This site asks a binder to cover greasy aromatic and aliphatic side chains while accommodating the acidic and basic groups around them. The target is a DUF2199 domain-containing protein from Labilithrix, and the binder is a nanobody. All structures and outcomes here are a model's plausible guesses, not measurements.

Target sequence: MAFRCTACDADHEALPDLGMRAPDPYLAVPEDERAARTTFSEDRCTVEDDDGVHYFVRGVLYIPIHGQDEPFGLGVWVSQSRTNYERYERNEDMEPTFGWLVNRIGHYAEDTLLLKTRVHFHGGTSRPTFELEPTAHPLALDQRCGISLARAWEIVHRYLPN

Starting nanobody: QVQLVESGGGLAKPGGSLRLSCVATGTDGRIVRAGWYRQAPGKDRELVAEINIFRLTLYADSVKGRFTISRDDAKNAVYLQMSDLKSEDTAVYYCNIGLPEDEDEFVPQSSYWGQGTRVTVSS

The two are predicted to dock like this:
């Protein structure tokens, strides 16, 4: 039941959910410009710049945890084309698409921005899930190989200080 | 063939300004990631500034607040505005750009380097 965390030196009973609040491009827009340049909800985001409009969706990047039935779920944002964003908005059945990861995940020293993902849509009530391109990037390796429970807590503590 | 044309280097006094330009030719692909790197004599090449397709930027600590990277997609160009120049900024500056592959987006993009432009800051 209890787990002694080496990152914060405390006992934990359950791994909390972790989610990036917004896509990094949204966070880069000055707060006084956001009403004019962005739309933002729990699941979708648009950002306008000089090149036009960029479209983002939120979903889950699942990483297996060694010895656990439940994976580590990391809520992150990826890019989508306008067409695929609008199809998702209309809750259409969709084949997998592609998206660029648009969150810098701080516990990974190698930059996670623009990692390529295959985006799986699950319909109705389920958020999309993301499968990283099988490269040597540490995040992609973690998704394929899994991580320890201690490692999962190290990542959580980067974003949720005790 | 993709070619990068760098310009804007030269001699500056401390506190002065220069603007580096890098124009990509021979491609109709959109620049996914671009950056400026520099190499001083006897040192390794280091990142100075980077900008991506979403206009997110990253700067070396030594230049933050003094240098600004930008891009102009209509011209396929990347710029580095250098202000408050210091002698430590003396180096050869190299442009690097990444372009998307023509195939499935799951492959890494191609990366291209310029020939370098010299910046000298001295009193």
């Amino acid at each position: 039941m209890a787990f002694r965390c080496t990152a914060c030196d405390a006992d934990h009973e359950a791994l909390p959910d972790l989610g990036m609040r917004a896509p990094d491009p949204y966070l880069a827009v000055p707060e006084d410009e956001r009403a004019a340049r962005t739309t933002f909800s729990e699941d979708r985001c648009t950002v306008e710049d000089d090149d036009g409009v960029h479209y983002f969706v939120r979903g889950v990047l699942y990483i297996p945890i060694h010895g656990q039935d439940e994976p580590f779920g990391l809520g992150v944002w990826v890019s989508q084309s306008r067409t695929n964003y609008e199809r998702y908005e209309r809750n259409e059945d969709m084949e997998p698409t592609f998206g660029w990861l648009v969150n810098r995940i701080g516990h990974y020293a190698e930059d996670t921005l623009l990692l390529k993902t295959r985006v799986h849509f699950h319909g109705g009530t389920s958020r999309p899930t993301f499968e990283l391109e099988p490269t040597a990037h540490p995040l992609a390796l973690d998704q394929r190989c899994g991580i320890s429970l201690a490692r999962a807590w190290e990542i959580v503590h980067r974003y949720l200080p005790n | 063939q993709v070619q990068l044309v760098e310009s804007g280097g030269g001699l500056a006094k401390p506190g002065g300004s220069l603007r580096l330009s890098c124009v990509a030719t021979g491609t109709d692909g959109r620049i996914v990631r671009a950056g400026w790197y520099r190499q001083a004599p006897g040192k390794d090449r280091e990142l100075v500034a980077e900008i991506n397709i979403f206009r997110l930027t990253l700067y070396a600590d030594s230049v933050k607040g003094r240098f600004t990277i930008s891009r102009d997609d209509a011209k396929n160009a990347v710029y580095l505005q250098m202000s408050d120049l210091k002698s430590e900024d003396t180096a050869v500056y190299y442009c690097n750009i990444g372009l998307p592959e023509d195939e499935d987006e799951f492959v890494p993009q191609s990366s291209y380097w310029g020939q370098g432009t010299r910046v000298t800051v001295s009193s």

Numbering runs sequentially along each chain, not by an antibody scheme. Each trial edits the template, the best design so far.

At the start, the binder's CDR2 residue F54 sits among the target's P25, H54, F56, S79, W100, V102 and L114. In CDR3, binder F106 rests on target F98.

## Trial 1

Predicted affinity after R33Q+R55I+V107A is reduced. In CDR1, binder R33 gives up a hydrogen bond to the target's L113 backbone, and glutamine packs against target L114 instead. Isoleucine cannot replace R55's salt bridges to target D49 and D51, and A107 loses a faint contact with target K116. The polar losses are plausible causes, but none is isolated.

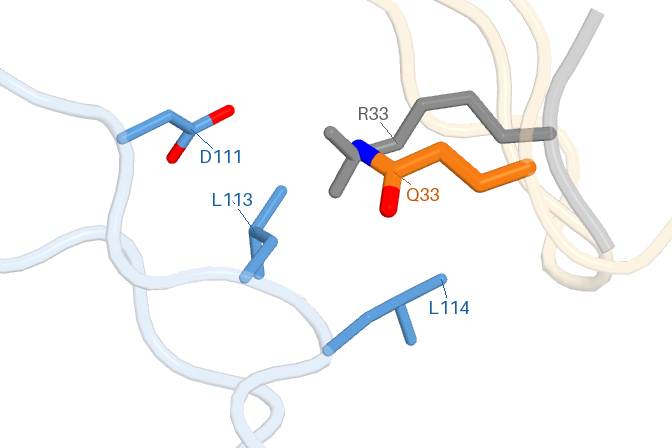
R33Q near target D111, L113 and L114, with the old side chain gray, the new one orange and target residues blue. The close-ups each come from a single predicted structure, whose polar contacts are dashed; a bond that most other predictions lack is treated as absent in the text.

## Trial 2

For the I53L variant, predicted affinity stays about level. The CDR2 isoleucine grazes target H54, whereas leucine lies against target W100. Either hydrophobic shape seems acceptable, and the template stays.

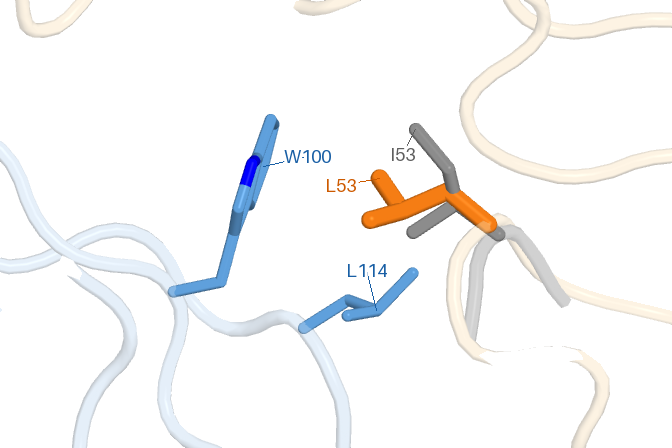
I53L beside target W100 and L114.

## Trial 3

With L58N applied, binding is presumably enhanced. This CDR2 leucine has no steady partner, while asparagine brushes target R104, and binder I53 now packs against target W100. A polar amide may suit the arginine's surroundings better. L58N enters the template.

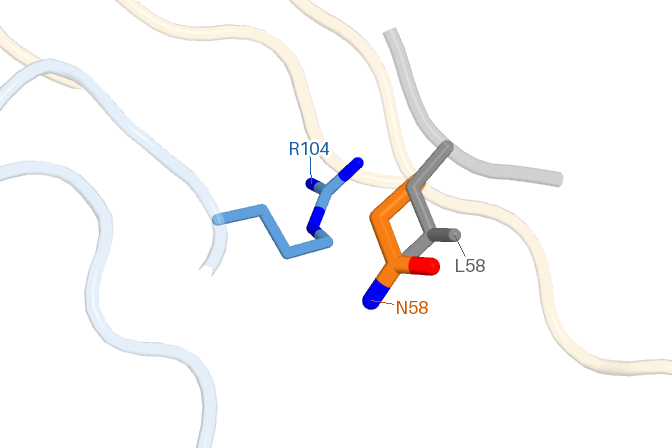
L58N near target R104.

## Trial 4

Once I53D+L56F+F106D is introduced, the modelled interaction weakens sharply, with no reliable placement of the binder. In the template, I53 contacts target W100, L56 contacts target D24, P25 and L113, and F106 spans target F98, K116, T117 and E133. Burying carboxylates in place of hydrophobes is probably costly, though the bulkier residue at 56 may contribute.

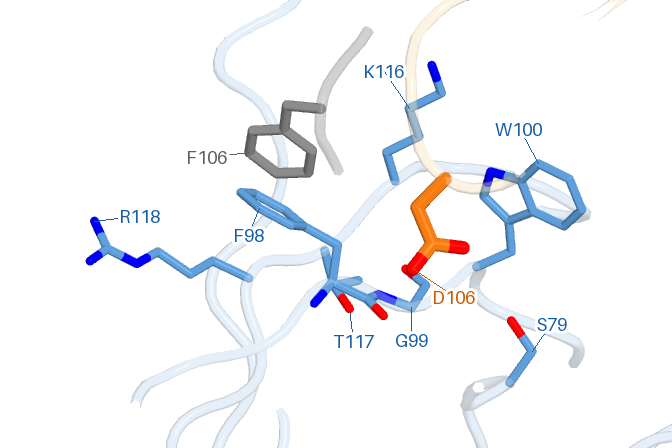
F106D laid onto the template's pose, near target F98, W100, K116, T117 and R118.

## Trial 5

Predicted affinity after E105S is greatly reduced. The CDR3 glutamate packs against target F98; serine only skims target W100, and the binder shifts. Binder T57 gains a backbone hydrogen bond to target R104 and F106 reaches target S79, but binder V32, I53 and F54 all leave target W100. Uncovering that indole may outweigh the gains.

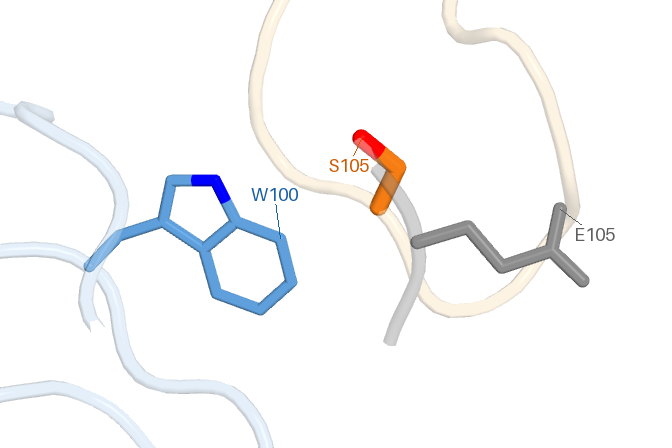
E105S near target W100, with the old binder laid onto the new pose.

## Trial 6

For the R55I+D104Y+P108I variant, predicted affinity falls steeply, and no dependable pose emerges. Binder D104 has no steady contact to lose, and P108 only grazes target K116. Removing R55's charge pairing with target D49 and D51 is again a suspect, but the CDR3 edits could also distort their loop.

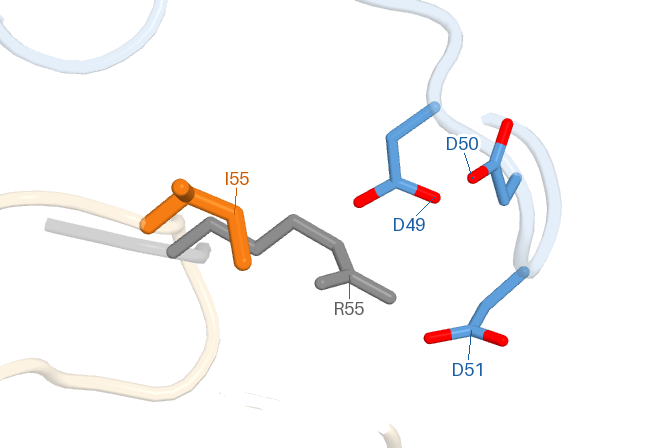
R55I beside target D49, D50 and D51.

## Trial 7

With I53F+L56I+D104S applied, binding is presumably much reduced, and the binder's placement becomes uncertain. Both CDR2 edits keep hydrophobic character but change shape, at target W100 for position 53 and at target D24, P25 and L113 for position 56. The fit may be tight, although D104S, away from any steady contact, cannot be excluded.

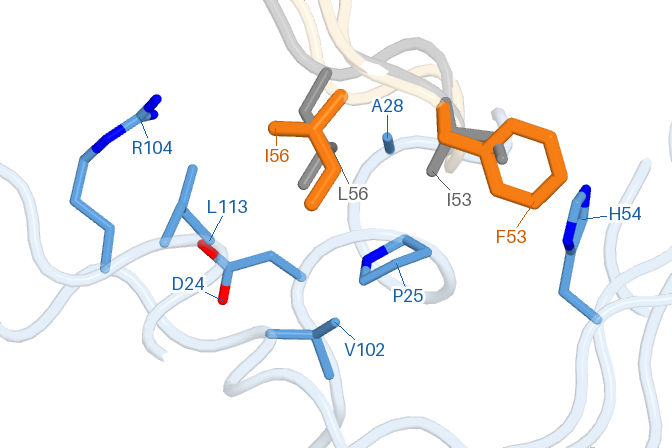
L56I and I53F near target D24, P25, H54, V102 and L113.

## Trial 8

Once G98I+E103L+E105S is introduced, the modelled interaction strengthens. Binder position 98 makes no steady contact before or after. L103 lightly meets target F98 and W100, which the glutamate did not reach; S105 brushes target F98 and K116, and binder Q109 settles against K116. E105S alone fares badly, so its effect appears to depend on its companions, perhaps through loop shape or leucine's approach to the aromatics. All three edits are carried forward.

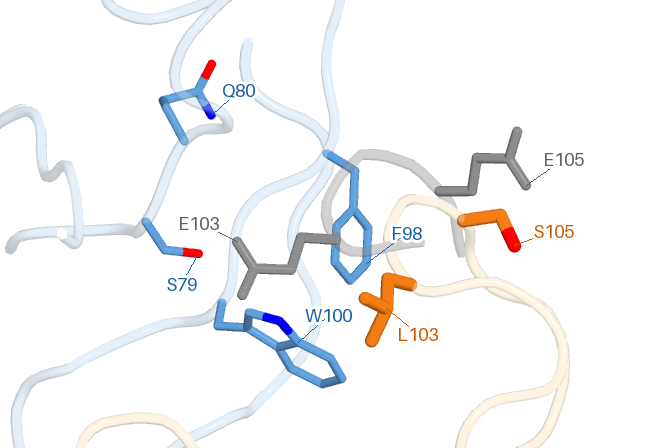
E105S and E103L near target S79, Q80, F98 and W100.

## Trial 9

Predicted affinity after N52L+V107G+Q109N is improved. Binder L52 extends the asparagine's contact with target L114 to L113, matching leucine with leucines. G107 keeps the backbone hydrogen bond to target K116 and adds one to target E133, possibly because glycine lets the loop approach more closely. N109 turns packing against K116 into a hydrogen bond.

Elsewhere, binder R33 pairs with target D111, I53 reaches target L114, and P100 meets target W100, while framework D73 stops packing against the like-charged target D51. The edits share the credit and join the template.

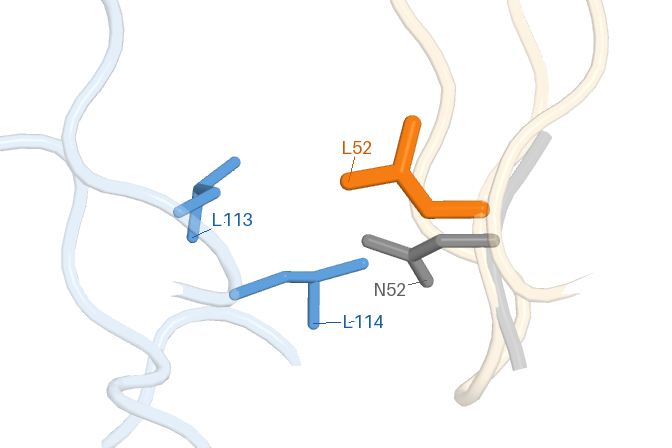
N52L against target L113 and L114.

## Trial 10

For the S105G variant, predicted affinity falls. Glycine grazes target F98 and K116 just as serine does, but binder P100 loses target W100. Local contacts explain little; added flexibility may unsettle CDR3.

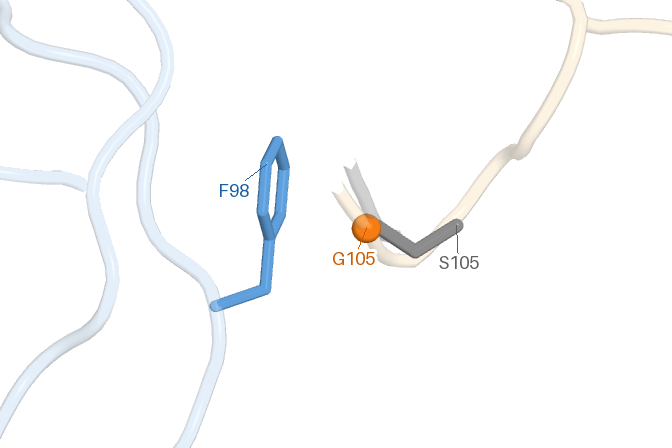
S105G near target F98.

## Trial 11

With I53L+S105E+G107V applied, binding is presumably reduced. Binder L53 keeps target W100 and L114, but E105 loses the light contact with target F98. V107 retains its backbone bond to target K116 and drops the one to E133, and binder P100 leaves target W100. Since I53L was neutral earlier, the CDR3 reversions are likelier causes.

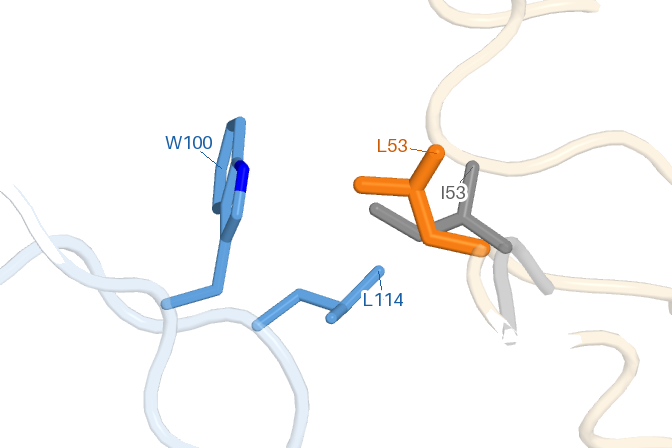
I53L against target W100 and L114.

## Trial 12

Once D104N+G107T+P108D is introduced, the modelled interaction weakens. Binder N104 adds a faint contact with target S81 to that with F98, and position 108 still skims target K116. T107, like valine, lacks the backbone bond to target E133. The binder also loses R33's salt bridge to target D111, P100's contact with target W100 and F106's with target P134, suggesting a broader loosening.

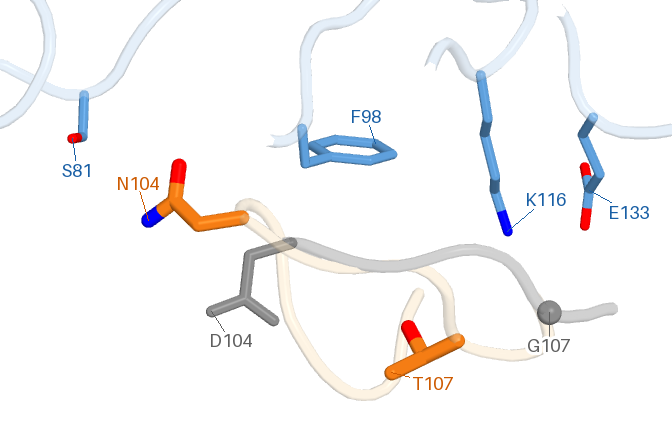
G107T and D104N near target S81, F98, K116 and E133.

## Trial 13

Predicted affinity after F54M+F106K+P108W is greatly reduced, with no trustworthy pose. Binder F54 fills the hydrophobic pocket, and F106 now stretches from target F98 to R118 and P134. Methionine lacks the flat ring, while lysine brings positive charge toward target K116 and R118. Either could be damaging, as could tryptophan replacing a proline that only brushes K116.

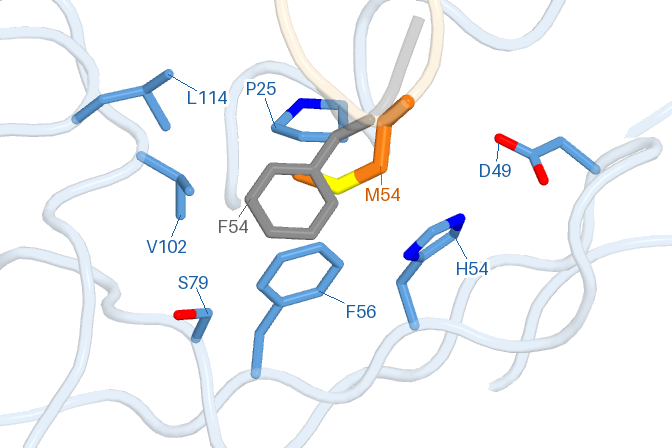
F54M among target P25, H54, F56, S79, V102 and L114.

## Trial 14

For the E50F variant, predicted affinity falls. In CDR2, binder E50 forms a salt bridge with target R104 despite lying near the acidic target D111. Phenylalanine merely grazes D111, and binder R33 loses its bridge to that residue. The charge network seems worth more than relief from the repulsion.

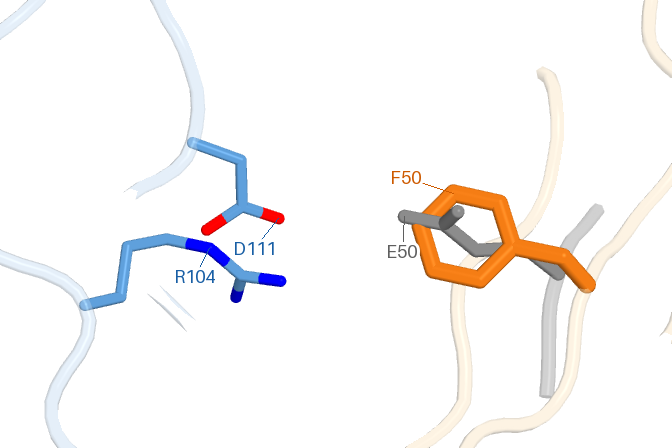
E50F near target R104 and D111.

## Trial 15

With I53N+N58S+N109Q applied, binding is presumably much reduced. Binder N53 keeps target L114 but loses W100, as does binder P100. S58 no longer reaches target R104, and the longer Q109 exchanges the hydrogen bond to target K116 for glancing contacts with K116 and W100. Poorer cover of the indole may matter, but each edit removes something.

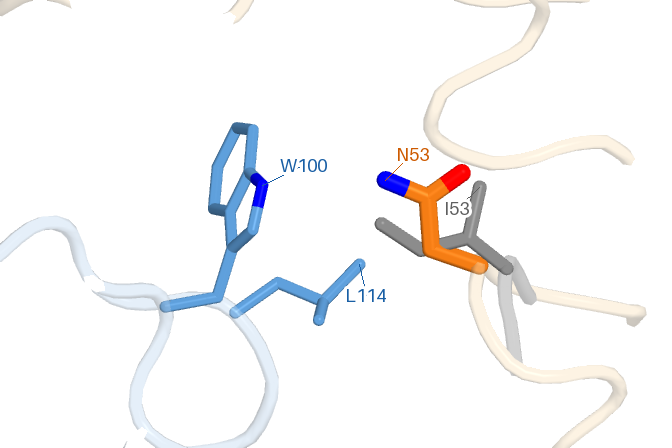
I53N beside target W100 and L114.

## Trial 16

Once L56R is introduced, the modelled interaction weakens markedly. Arginine gains a salt bridge to target D24 but gives up leucine's packing with target P25 and L113 and brings like charge near target R104. Binder I53 also leaves target W100. The new ion pair apparently cannot repay the lost hydrophobic fit, even with binder E50 no longer close to target D111.

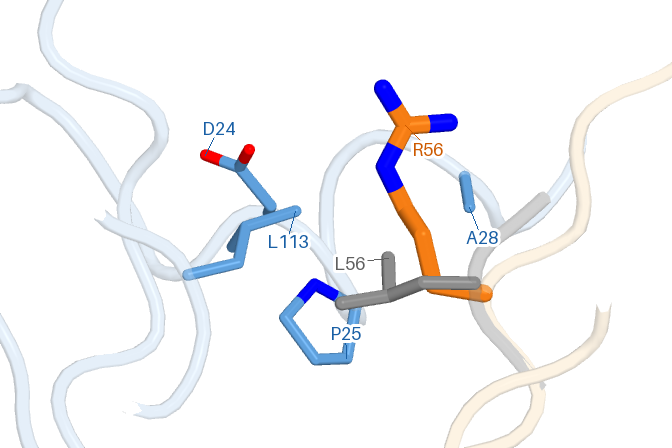
L56R near target D24, P25, A28 and L113.

## Trial 17

Predicted affinity after V32S+E50N+G107D is greatly reduced. In CDR1, S32 trades valine's packing on target W100 for a slight touch of target L114. Binder N50 loses the bridge to target R104, and D107 bonds through its backbone to target K116 but no longer to E133. Binder L103 packs against target W100, seemingly too little to offset the combined losses.

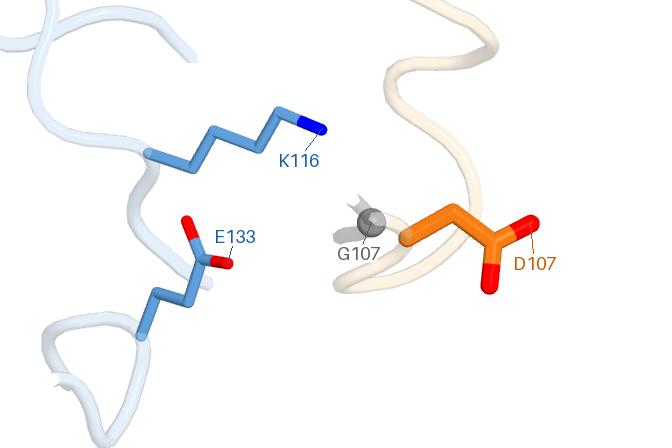
G107D near target K116 and E133.

## What this target wants

The best design is the trial 9 template, carrying N52L+L58N+G98I+E103L+E105S+V107G+Q109N. Its predicted binding is far better than the starting nanobody's, and its interface is modelled with confidence.

Final nanobody: QVQLVESGGGLAKPGGSLRLSCVATGTDGRIVRAGWYRQAPGKDRELVAEILIFRLTNYADSVKGRFTISRDDAKNAVYLQMSDLKSEDTAVYYCNIILPEDLDSFGPNSSYWGQGTRVTVSS

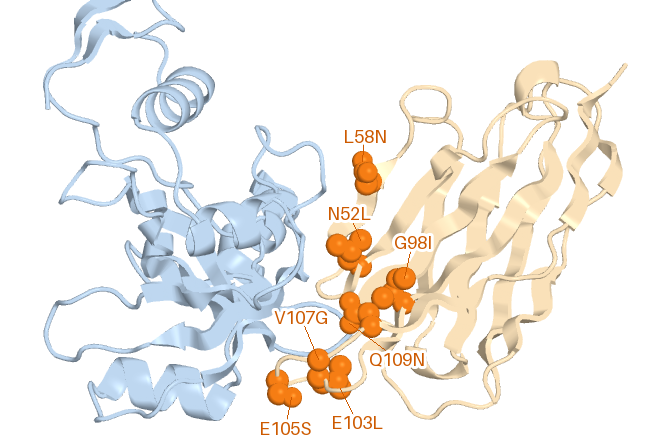
The final complex, with the target pale blue, the binder pale orange and side chains that differ from the start as orange spheres.

The predictions favor a hydrophobic center. Binder F54 fills the pocket and F106 covers the stretch around target F98, though neither ring is tested alone. Binder V32, I53 and P100 cover target W100, while L52 and L56 meet target L113.

Around that center, they favor complementary charges: binder R33 with target D111, E50 with target R104, and R55 with target D51, plus a polar asparagine at binder position 58. In CDR3, they favor G107 for backbone bonds to target K116 and E133, N109 for another bond to K116, and S105 when accompanied by I98 and L103.

The predictions disfavor arginine at binder position 56, phenylalanine at 50 and glycine at 105. On the weaker evidence of combined edits, they also argue against polar residues at 32 or 53, a charge at 106, a side chain at 107, and removing the arginine at 55.